# Fitting a nanobody to an archaeal peptidyl-tRNA hydrolase

Let's begin with a phenylalanine. It sits beside an arginine on a helix of our target, an archaeal peptidyl-tRNA hydrolase, and a nanobody gathers around it. Every structure and binding change here is computed, with nothing measured in the lab.

Here is the target: MKQAIVVRKDLKMKCGKIAGQVAHASLISYREQVKKDNDKAWCWVFRNQPKIVLKVRSEEEIKSVESKCKKLGVNCALVHDAGKTQIEPNTLTAIGIGPDEDDIIDSIVEDLKLL

And our starting nanobody: DVQLVESGGGLVQAGGSLRLSCAASGFTLPNYIVYWGRQAPGKGREWVSGINEQLGLIAYASSVKGRFTISRDNAKNTLYLQMNNLKPEDTALYYCVKVDQRWSESRVGYRSIDYWGQGTQVTVSS

Folding the sequences together gives this model.
């Protein structure tokens, strides 16, 4: 069980902003998983909530990741920034994936680089 | 060597009780995440109950909450599962699992390598 979060590095967000977007993605993805499969969500919490953070360089790469999730029936949640700091309003900044089985998460993100 | 040996399974009537034991060797139970899982015929593996000492958490699957109680005897290095008010849908192979999580840059960060016991069969007749 692990959760993956993919962030856009091309937006040139400072590390504090990136950390905030990662936190949003993690929470939203978890809350959606509780609604869809509560036992899977609790299994992840029980296993100390392991997380991996990966980077991409475009909105299109985030959308590609979302498509993989939907094709495999894996929970994911997009994060858009409200535009209050550093970047344009309603900008896609990250995607939270799972939490789900390690093999499933890896099949979605194995070609991406860790942040 | 890590070993997990389950016992206490058997055939029981619906509404009955069983107590499962998991004797651990090669590691100290309180230092690790250990849990009970089960696999019913024709179904995937599911977690049942576990103890996470670091989080101060005892957790149960919704399907067994209020009927099953997990406990641990540190002197005997043994995990227990008291199962009350058993139902036919509780029929499964029950096993204990030691969680081993490893970080690797070449394996996309975290990856679990879990140690599994052989399991003990529980059969609940109607």
């Amino acid at each position: 069980m692990k959760q993956a979060i993919v962030v856009r590095k091309d937006l040139k967000m400072k590390c504090g902003k990136i950390a905030g977007q990662v936190a949003h993605a993690s929470l939203i993805s978890y809350r959606e998983q509780v609604k869809k499969d509560n036992d899977k969500a609790w299994c992840w919490v029980f296993r100390n909530q392991p997380k991996i953070v990966l980077k991409v360089r475009s909105e299109e790469e985030i959308k590609s990741v979302e498509s993989k999730c939907k094709k495999l029936g894996v929970n994911c949640a997009l994060v858009h920034d409200a535009g209050k700091t550093q970047i344009e309003p309603n900008t896609l900044t990250a995607i939270g994936i799972g939490p789900d089985e390690d093999d499933i998460i890896d099949s979605i993100v194995e070609d991406l680089k860790l942040l | 060597d890590v070993q997990l040996v389950e016992s206490g399974g058997g055939l029981v009537q619906a509404g009955g009780s069983l107590r499962l034991s998991c004797a651990a060797s090669g590691f100290t139970l309180p230092n690790y995440i250990v849990y009970w899982g089960r696999q019913a015929p024709g179904k995937g593996r599911e977690w049942v109950s576990g103890i996470n000492e670091q989080l101060g958490l005892i957790a149960y699957a919704s399907s067994v909450k209020g009927r099953f109680t997990i406990s641990r005897d540190n002197a005997k290095n043994t995990l227990y599962l008291q199962m009350n008010n058993l139902k036919p849908e509780d029929t499964a192979l029950y096993y204990c699992v030691k969680v081993d999580q490893r970080w690797s840059e070449s394996r996309v960060g975290y990856r679990s390598i879990d140690y599994w016991g052989q399991g003990t069969q529980v059969t609940v007749s109607s």

Numbering runs sequentially along each chain. The nanobody's CDR1 and CDR2 loops surround that phenylalanine, target Phe46, while CDR3 reaches target Arg47, Lys2 and a patch of aspartates. Every swap is in the nanobody, and each mutant is built on the best design so far, the parent.

## 1. Positions 105, 107 and 112

We swap glutamate 105 to tyrosine, arginine 107 to leucine and serine 112 to isoleucine. Of these CDR3 residues, only the serine has steady partners, hydrogen-bonding to target Arg47 and Asp102.

Predicted engagement is reduced relative to the parent. No reliable pose emerges; losing the serine's hydroxyl may contribute.

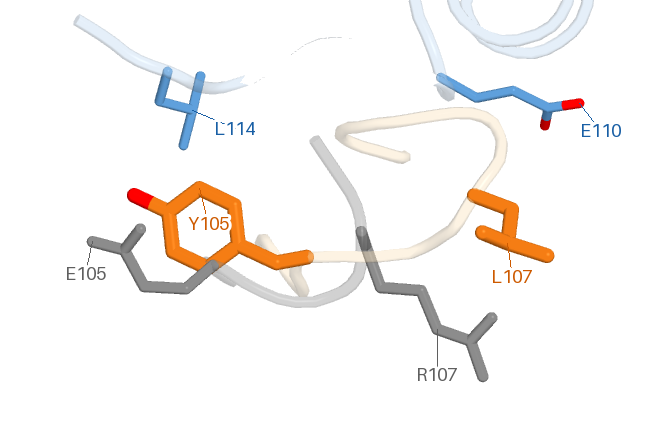
Arginine 107 to leucine and glutamate 105 to tyrosine, overlaid on the parent's pose, with old side chains gray, new ones orange and target Glu110 and Leu114 blue. The close-ups each come from a single predicted structure, whose polar contacts are dashed; a bond that most other predictions lack is treated as absent in the text.

## 2. Positions 33 and 52

Next come isoleucine 33 to aspartate and asparagine 52 to phenylalanine. The CDR1 isoleucine rests against target Phe46 and Arg47; the CDR2 asparagine hydrogen-bonds to target Asn48 and Phe46's backbone.

The predicted consequence is weakened binding. Placement is uncertain, but burying a charge or removing those hydrogen bonds could each be costly.

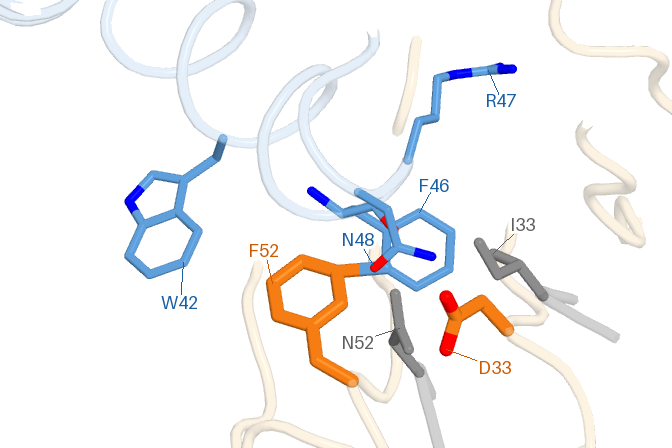
Asparagine 52 to phenylalanine and isoleucine 33 to aspartate, with target Trp42, Phe46, Arg47 and Asn48.

## 3. Position 33

Now take isoleucine 33 to leucine alone, at that same contact with target Phe46 and Arg47.

Judged against the parent, this confers greatly improved predicted binding, and we keep it. Leucine touches the same residues, so the contacts don't explain the gain. Perhaps moving the branch point outward gives a snugger fit.

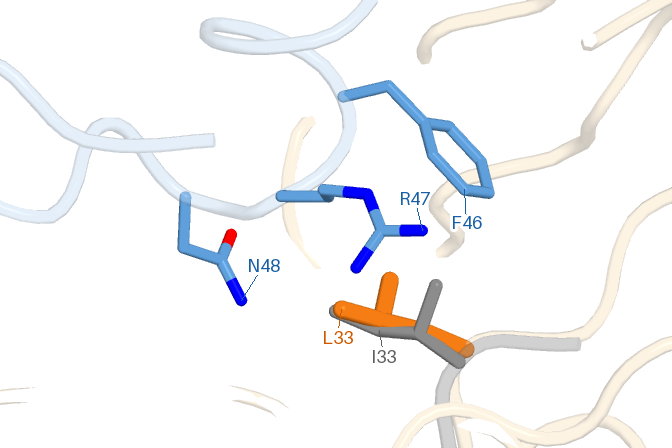
Isoleucine 33 to leucine, with target Phe46, Arg47 and Asn48.

## 4. Positions 100 and 108

In CDR3 we swap aspartate 100 to glutamate and valine 108 to proline. The aspartate has no steady partner; the valine leans on target Asp106, its backbone hydrogen-bonding to target Lys2.

Modelled engagement improves, and this mutant becomes the parent. The glutamate finds no partner either, the proline only grazes target Lys2, Ile52 and Asp106, and binder Arg111 now sits near the similarly charged Lys2. Proline may help by stiffening the loop, though these swaps aren't tested separately.

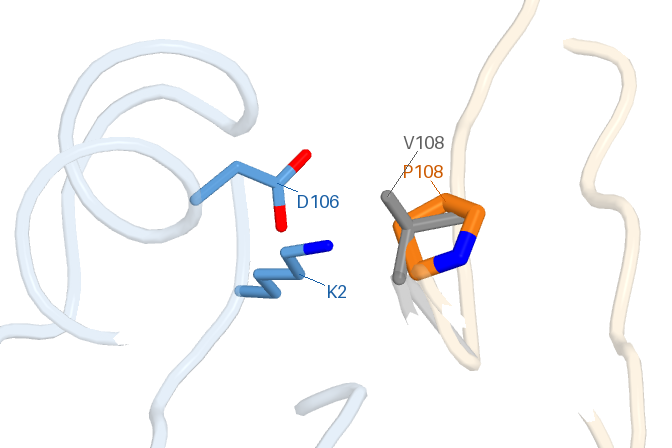
Valine 108 to proline, with target Lys2 and Asp106.

## 5. Positions 57 and 111

Here we have leucine 57 to isoleucine and arginine 111 to tyrosine. The CDR2 leucine contacts target Trp42; the CDR3 arginine forms salt bridges with target Asp103 and Asp106.

The expected consequence is weaker binding. Isoleucine still meets Trp42 and binder Arg107 picks up target Val109, but tyrosine merely brushes target Asp102, which loses a hydrogen bond from binder Ser112. The missing salt bridges seem the likeliest cause.

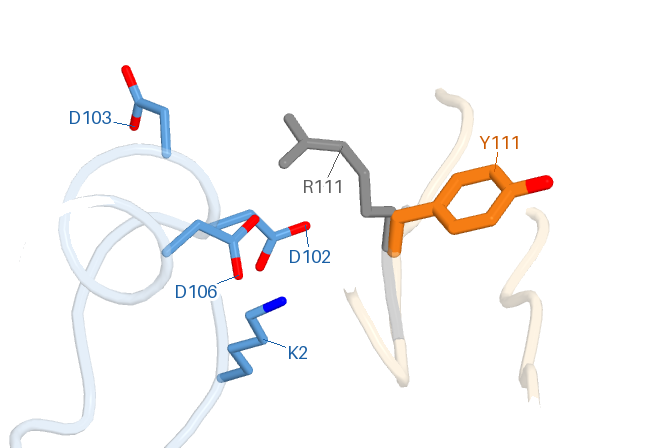
Arginine 111 to tyrosine, with target Lys2, Asp102, Asp103 and Asp106.

## 6. Positions 35, 107 and 114

This mutant combines tyrosine 35 to threonine, arginine 107 to asparagine and aspartate 114 to glutamate. The CDR1 tyrosine touches target Phe46 and hydrogen-bonds to target Arg47, the aspartate's salt-bridge partner. Binder Arg107 by now hydrogen-bonds to the target backbone at Val109, Glu110 and Leu112.

Against the parent, the trio confers sharply diminished predicted binding, with no dependable pose. Disturbing two of Arg47's partners together may be responsible.

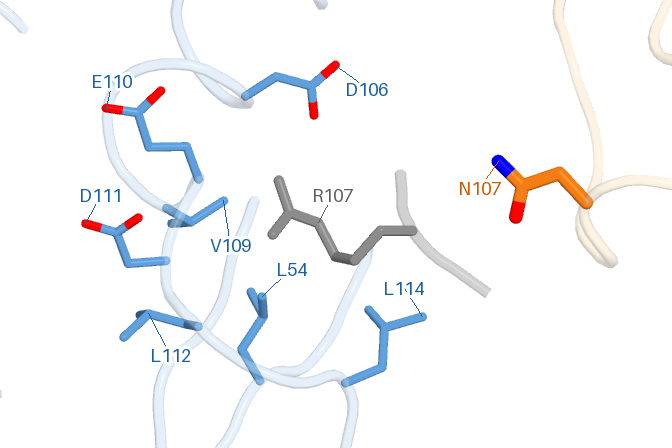
Arginine 107 to asparagine, overlaid on the parent's pose, with target Val109, Glu110, Leu112 and Leu114.

## 7. Position 108

Consider proline 108 to leucine, where the ring lightly touches target Lys2, Ile52 and Asp106.

The computed effect is reduced engagement. Leucine settles against target Asp106 and Glu110, but binder Arg107 loses its hydrogen bond to Glu110's backbone. Loop shape may matter more here than added packing.

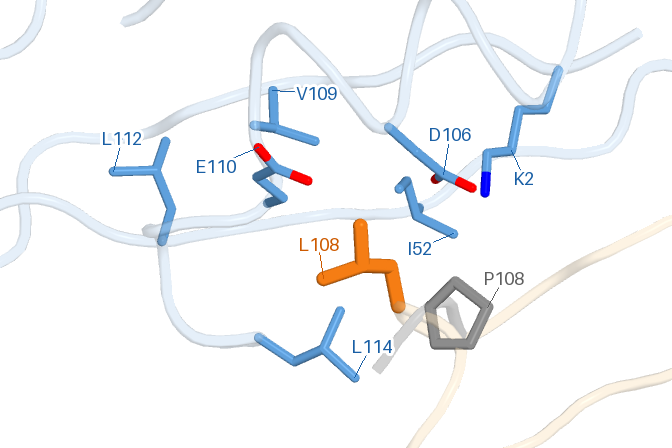
Proline 108 to leucine, with target Lys2, Ile52, Asp106 and Glu110.

## 8. Position 108

At the same light contact, we swap proline 108 to glycine.

The predicted consequence is much weaker binding. Glycine skims target Lys51, Ile52 and Leu114. Binder Trp103 leaves target Pro50 and Lys51, while binder Arg107 trades its bond to target Glu110 for a salt bridge with target Asp106, near the target's positive Lys2. Flexible glycine probably lets the loop rearrange.

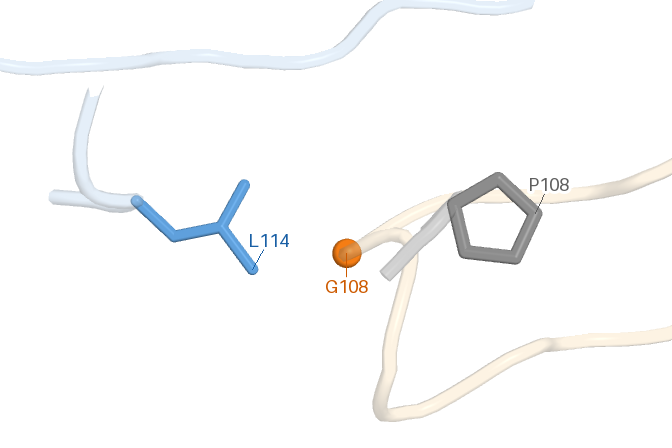
Proline 108 to glycine, with the parent overlaid on the mutant's pose beside target Leu114.

## 9. Positions 52 and 114

Now we pair asparagine 52 to histidine with aspartate 114 to glutamine. The asparagine bonds to target Phe46 and Asn48, the aspartate to target Arg47.

Judged against the parent, these confer greatly diminished binding in the prediction, and the nanobody can't be placed reliably. Histidine may not reproduce the asparagine's geometry, and neutral glutamine cannot form a salt bridge.

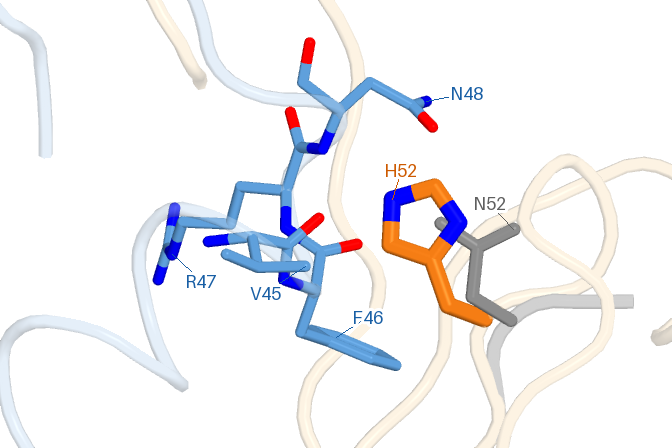
Asparagine 52 to histidine, overlaid on the parent's pose, with target Val45, Phe46, Arg47 and Asn48.

## 10. Positions 103, 110 and 111

We swap tryptophan 103 to glutamate, tyrosine 110 to asparagine and arginine 111 to lysine. On the target, the tryptophan covers Pro50 and Lys51, the tyrosine covers Lys2 and Pro50, and the arginine bridges Asp103 and Asp106.

Modelled engagement falls far below the parent's. Glutamate has no steady contact, asparagine makes only glancing ones, and lysine bridges just Asp103. Binder Arg102 reaches target Met1 and Asp102, but binder Gln101 and Ser112 lose hydrogen bonds to target Arg47. Removing both aromatic side chains plausibly unseats CDR3.

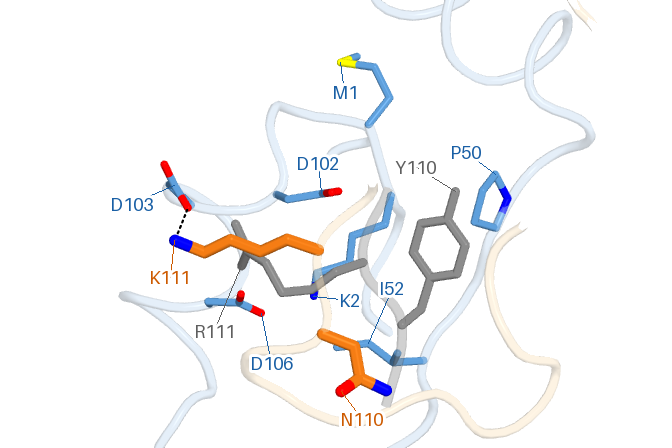
Arginine 111 to lysine and tyrosine 110 to asparagine, with target Lys2, Pro50, Asp103 and Asp106.

## 11. Positions 51 and 52

In CDR2, take isoleucine 51 to arginine and asparagine 52 to aspartate. The isoleucine scarcely reaches target Phe46, whose backbone hydrogen-bonds to the asparagine.

The computed consequence is severely weakened binding, without a trustworthy pose. Aspartate lacks asparagine's hydrogen-bond donor, which may matter, though arginine could also distort the loop.

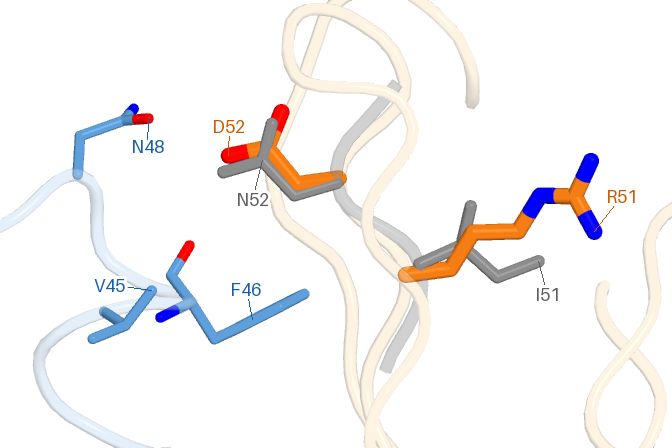
Asparagine 52 to aspartate and isoleucine 51 to arginine, overlaid on the parent's pose, with target Val45, Phe46 and Asn48.

## 12. Position 28

Next is threonine 28 to isoleucine, at a CDR1 position without steady target contact.

Compared with the parent, it confers essentially no change in predicted binding, so the parent stays. Isoleucine finds no partner either, presumably lying too far away.

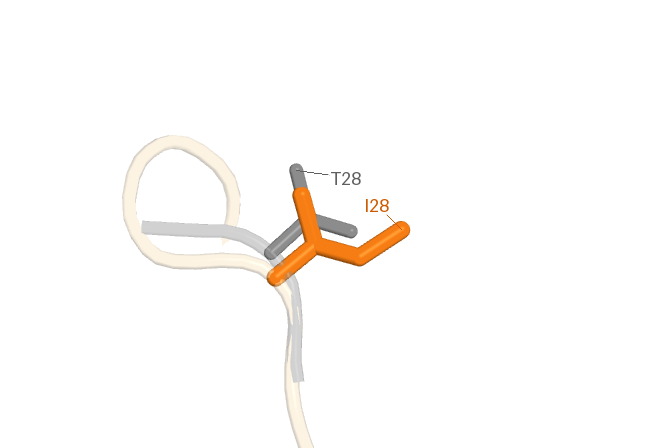
Threonine 28 to isoleucine, with no target residue near enough to draw.

## 13. Positions 107 and 110

We swap arginine 107 to glutamate and tyrosine 110 to threonine. Besides bonding to the target backbone, the arginine lies against target Glu110 and Leu114; the tyrosine covers target Lys2 and Pro50.

Predicted engagement is greatly reduced. Glutamate just grazes Leu114, and threonine keeps only a backbone hydrogen bond to Lys2. Binder Trp103 leaves Pro50, and binder Ser112 loses a bond to target Asp102. Lost aromatic packing and repulsion from Glu110 are both plausible causes.

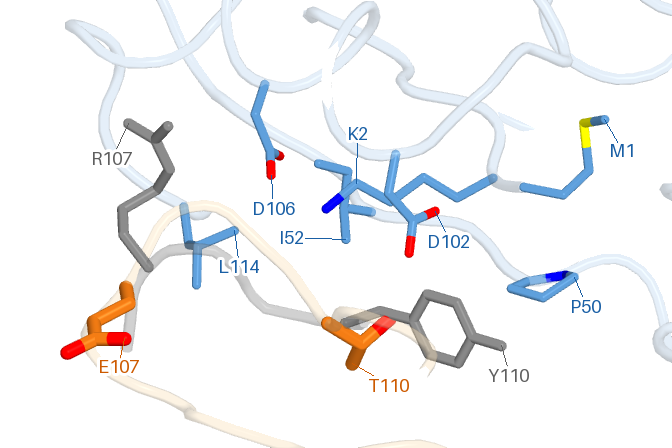
Tyrosine 110 to threonine and arginine 107 to glutamate, with target Lys2, Pro50, Asp106 and Leu114.

## 14. Positions 53, 55 and 107

This mutant carries glutamate 53 to aspartate, leucine 55 to tryptophan and arginine 107 to isoleucine. In CDR2, the glutamate has no steady partner and the leucine brushes target Val45 and Asn48. The arginine holds the target backbone around Glu110.

The predicted consequence is strengthened binding, and all three carry forward. The aspartate remains unpartnered. Tryptophan hydrogen-bonds to Asn48 and Val45's backbone, and lies against target Asn48 and Gln49. Isoleucine gives up the arginine's hydrogen bonds but nestles against target Leu112 and Leu114. Either new fit could explain the gain.

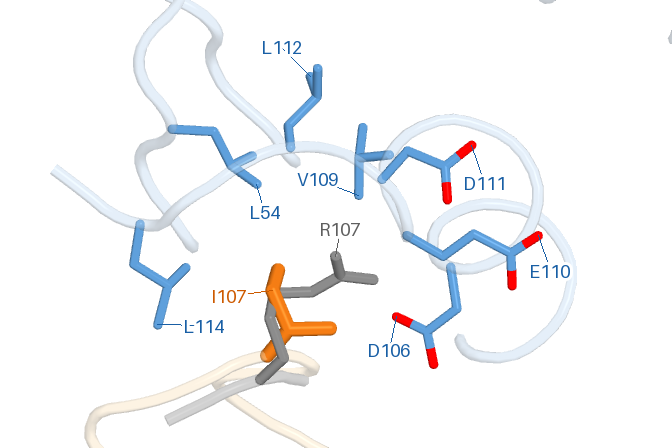
Arginine 107 to isoleucine, with target Val109, Glu110, Leu112 and Leu114.

## 15. Positions 33, 57 and 112

We swap leucine 33 to lysine, leucine 57 to tyrosine and serine 112 to arginine. Between them, the leucines cover target Trp42, Val45, Phe46 and Arg47; the serine hydrogen-bonds to target Arg47 and Asp102.

Judged against the parent, these confer far poorer expected binding. No convincing pose results, but two new positive charges near Arg47 could well repel it.

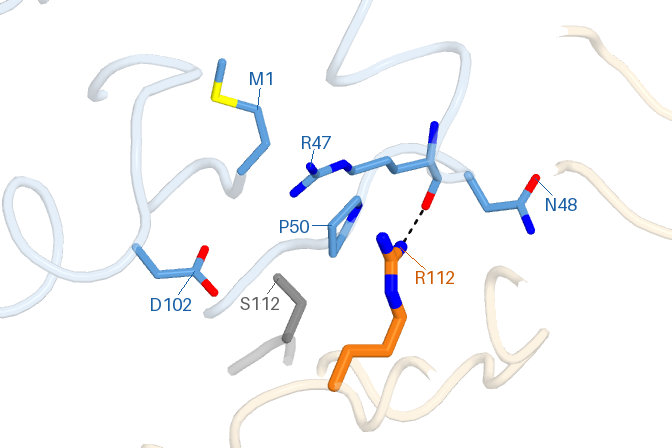
Serine 112 to arginine, with target Met1, Arg47, Asn48, Pro50 and Asp102.

## What this target wants

Our best design is mutant 14: DVQLVESGGGLVQAGGSLRLSCAASGFTLPNYLVYWGRQAPGKGREWVSGINDQWGLIAYASSVKGRFTISRDNAKNTLYLQMNNLKPEDTALYYCVKVEQRWSESIPGYRSIDYWGQGTQVTVSS

It carries Leu33, Asp53, Trp55, Glu100, Ile107 and Pro108. Its interface is confidently modelled, and its predicted binding is far better than the start's.

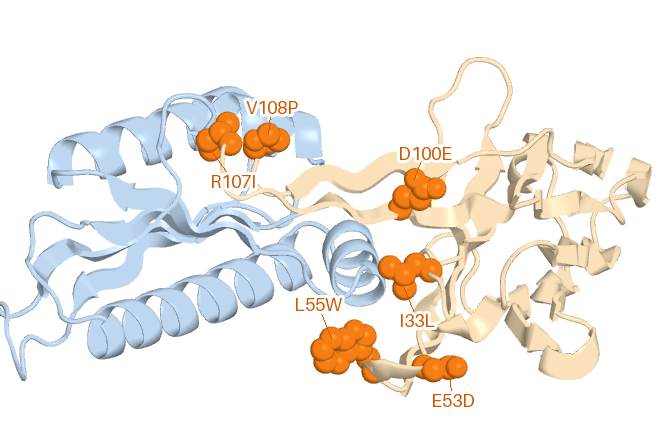
The whole final complex, with the target pale blue, the nanobody pale orange and side chains that differ from the start as orange spheres.

The predictions favor a hydrophobic cover for the helix bearing target Trp42 and Phe46: binder Tyr35, Leu57 and especially Leu33, our one isolated gain. Beside it they favor hydrogen-bond donors, binder Asn52 and possibly Trp55.

They also favor matched polar partners: binder Asp114 and the small Ser112 at target Arg47, and binder Arg111 at target Asp103 and Asp106. In the binder's CDR3, they prefer aromatic Trp103 and Tyr110 over target Pro50, a rigid Pro108, and perhaps nonpolar Ile107 against the target's leucines.

Much of this rests on combined swaps, so hold it loosely. Still, the predictions steer us away from charge at binder position 33, glycine at 108, replacing Asn52, and stripping CDR3 of its aromatic rings or salt bridges.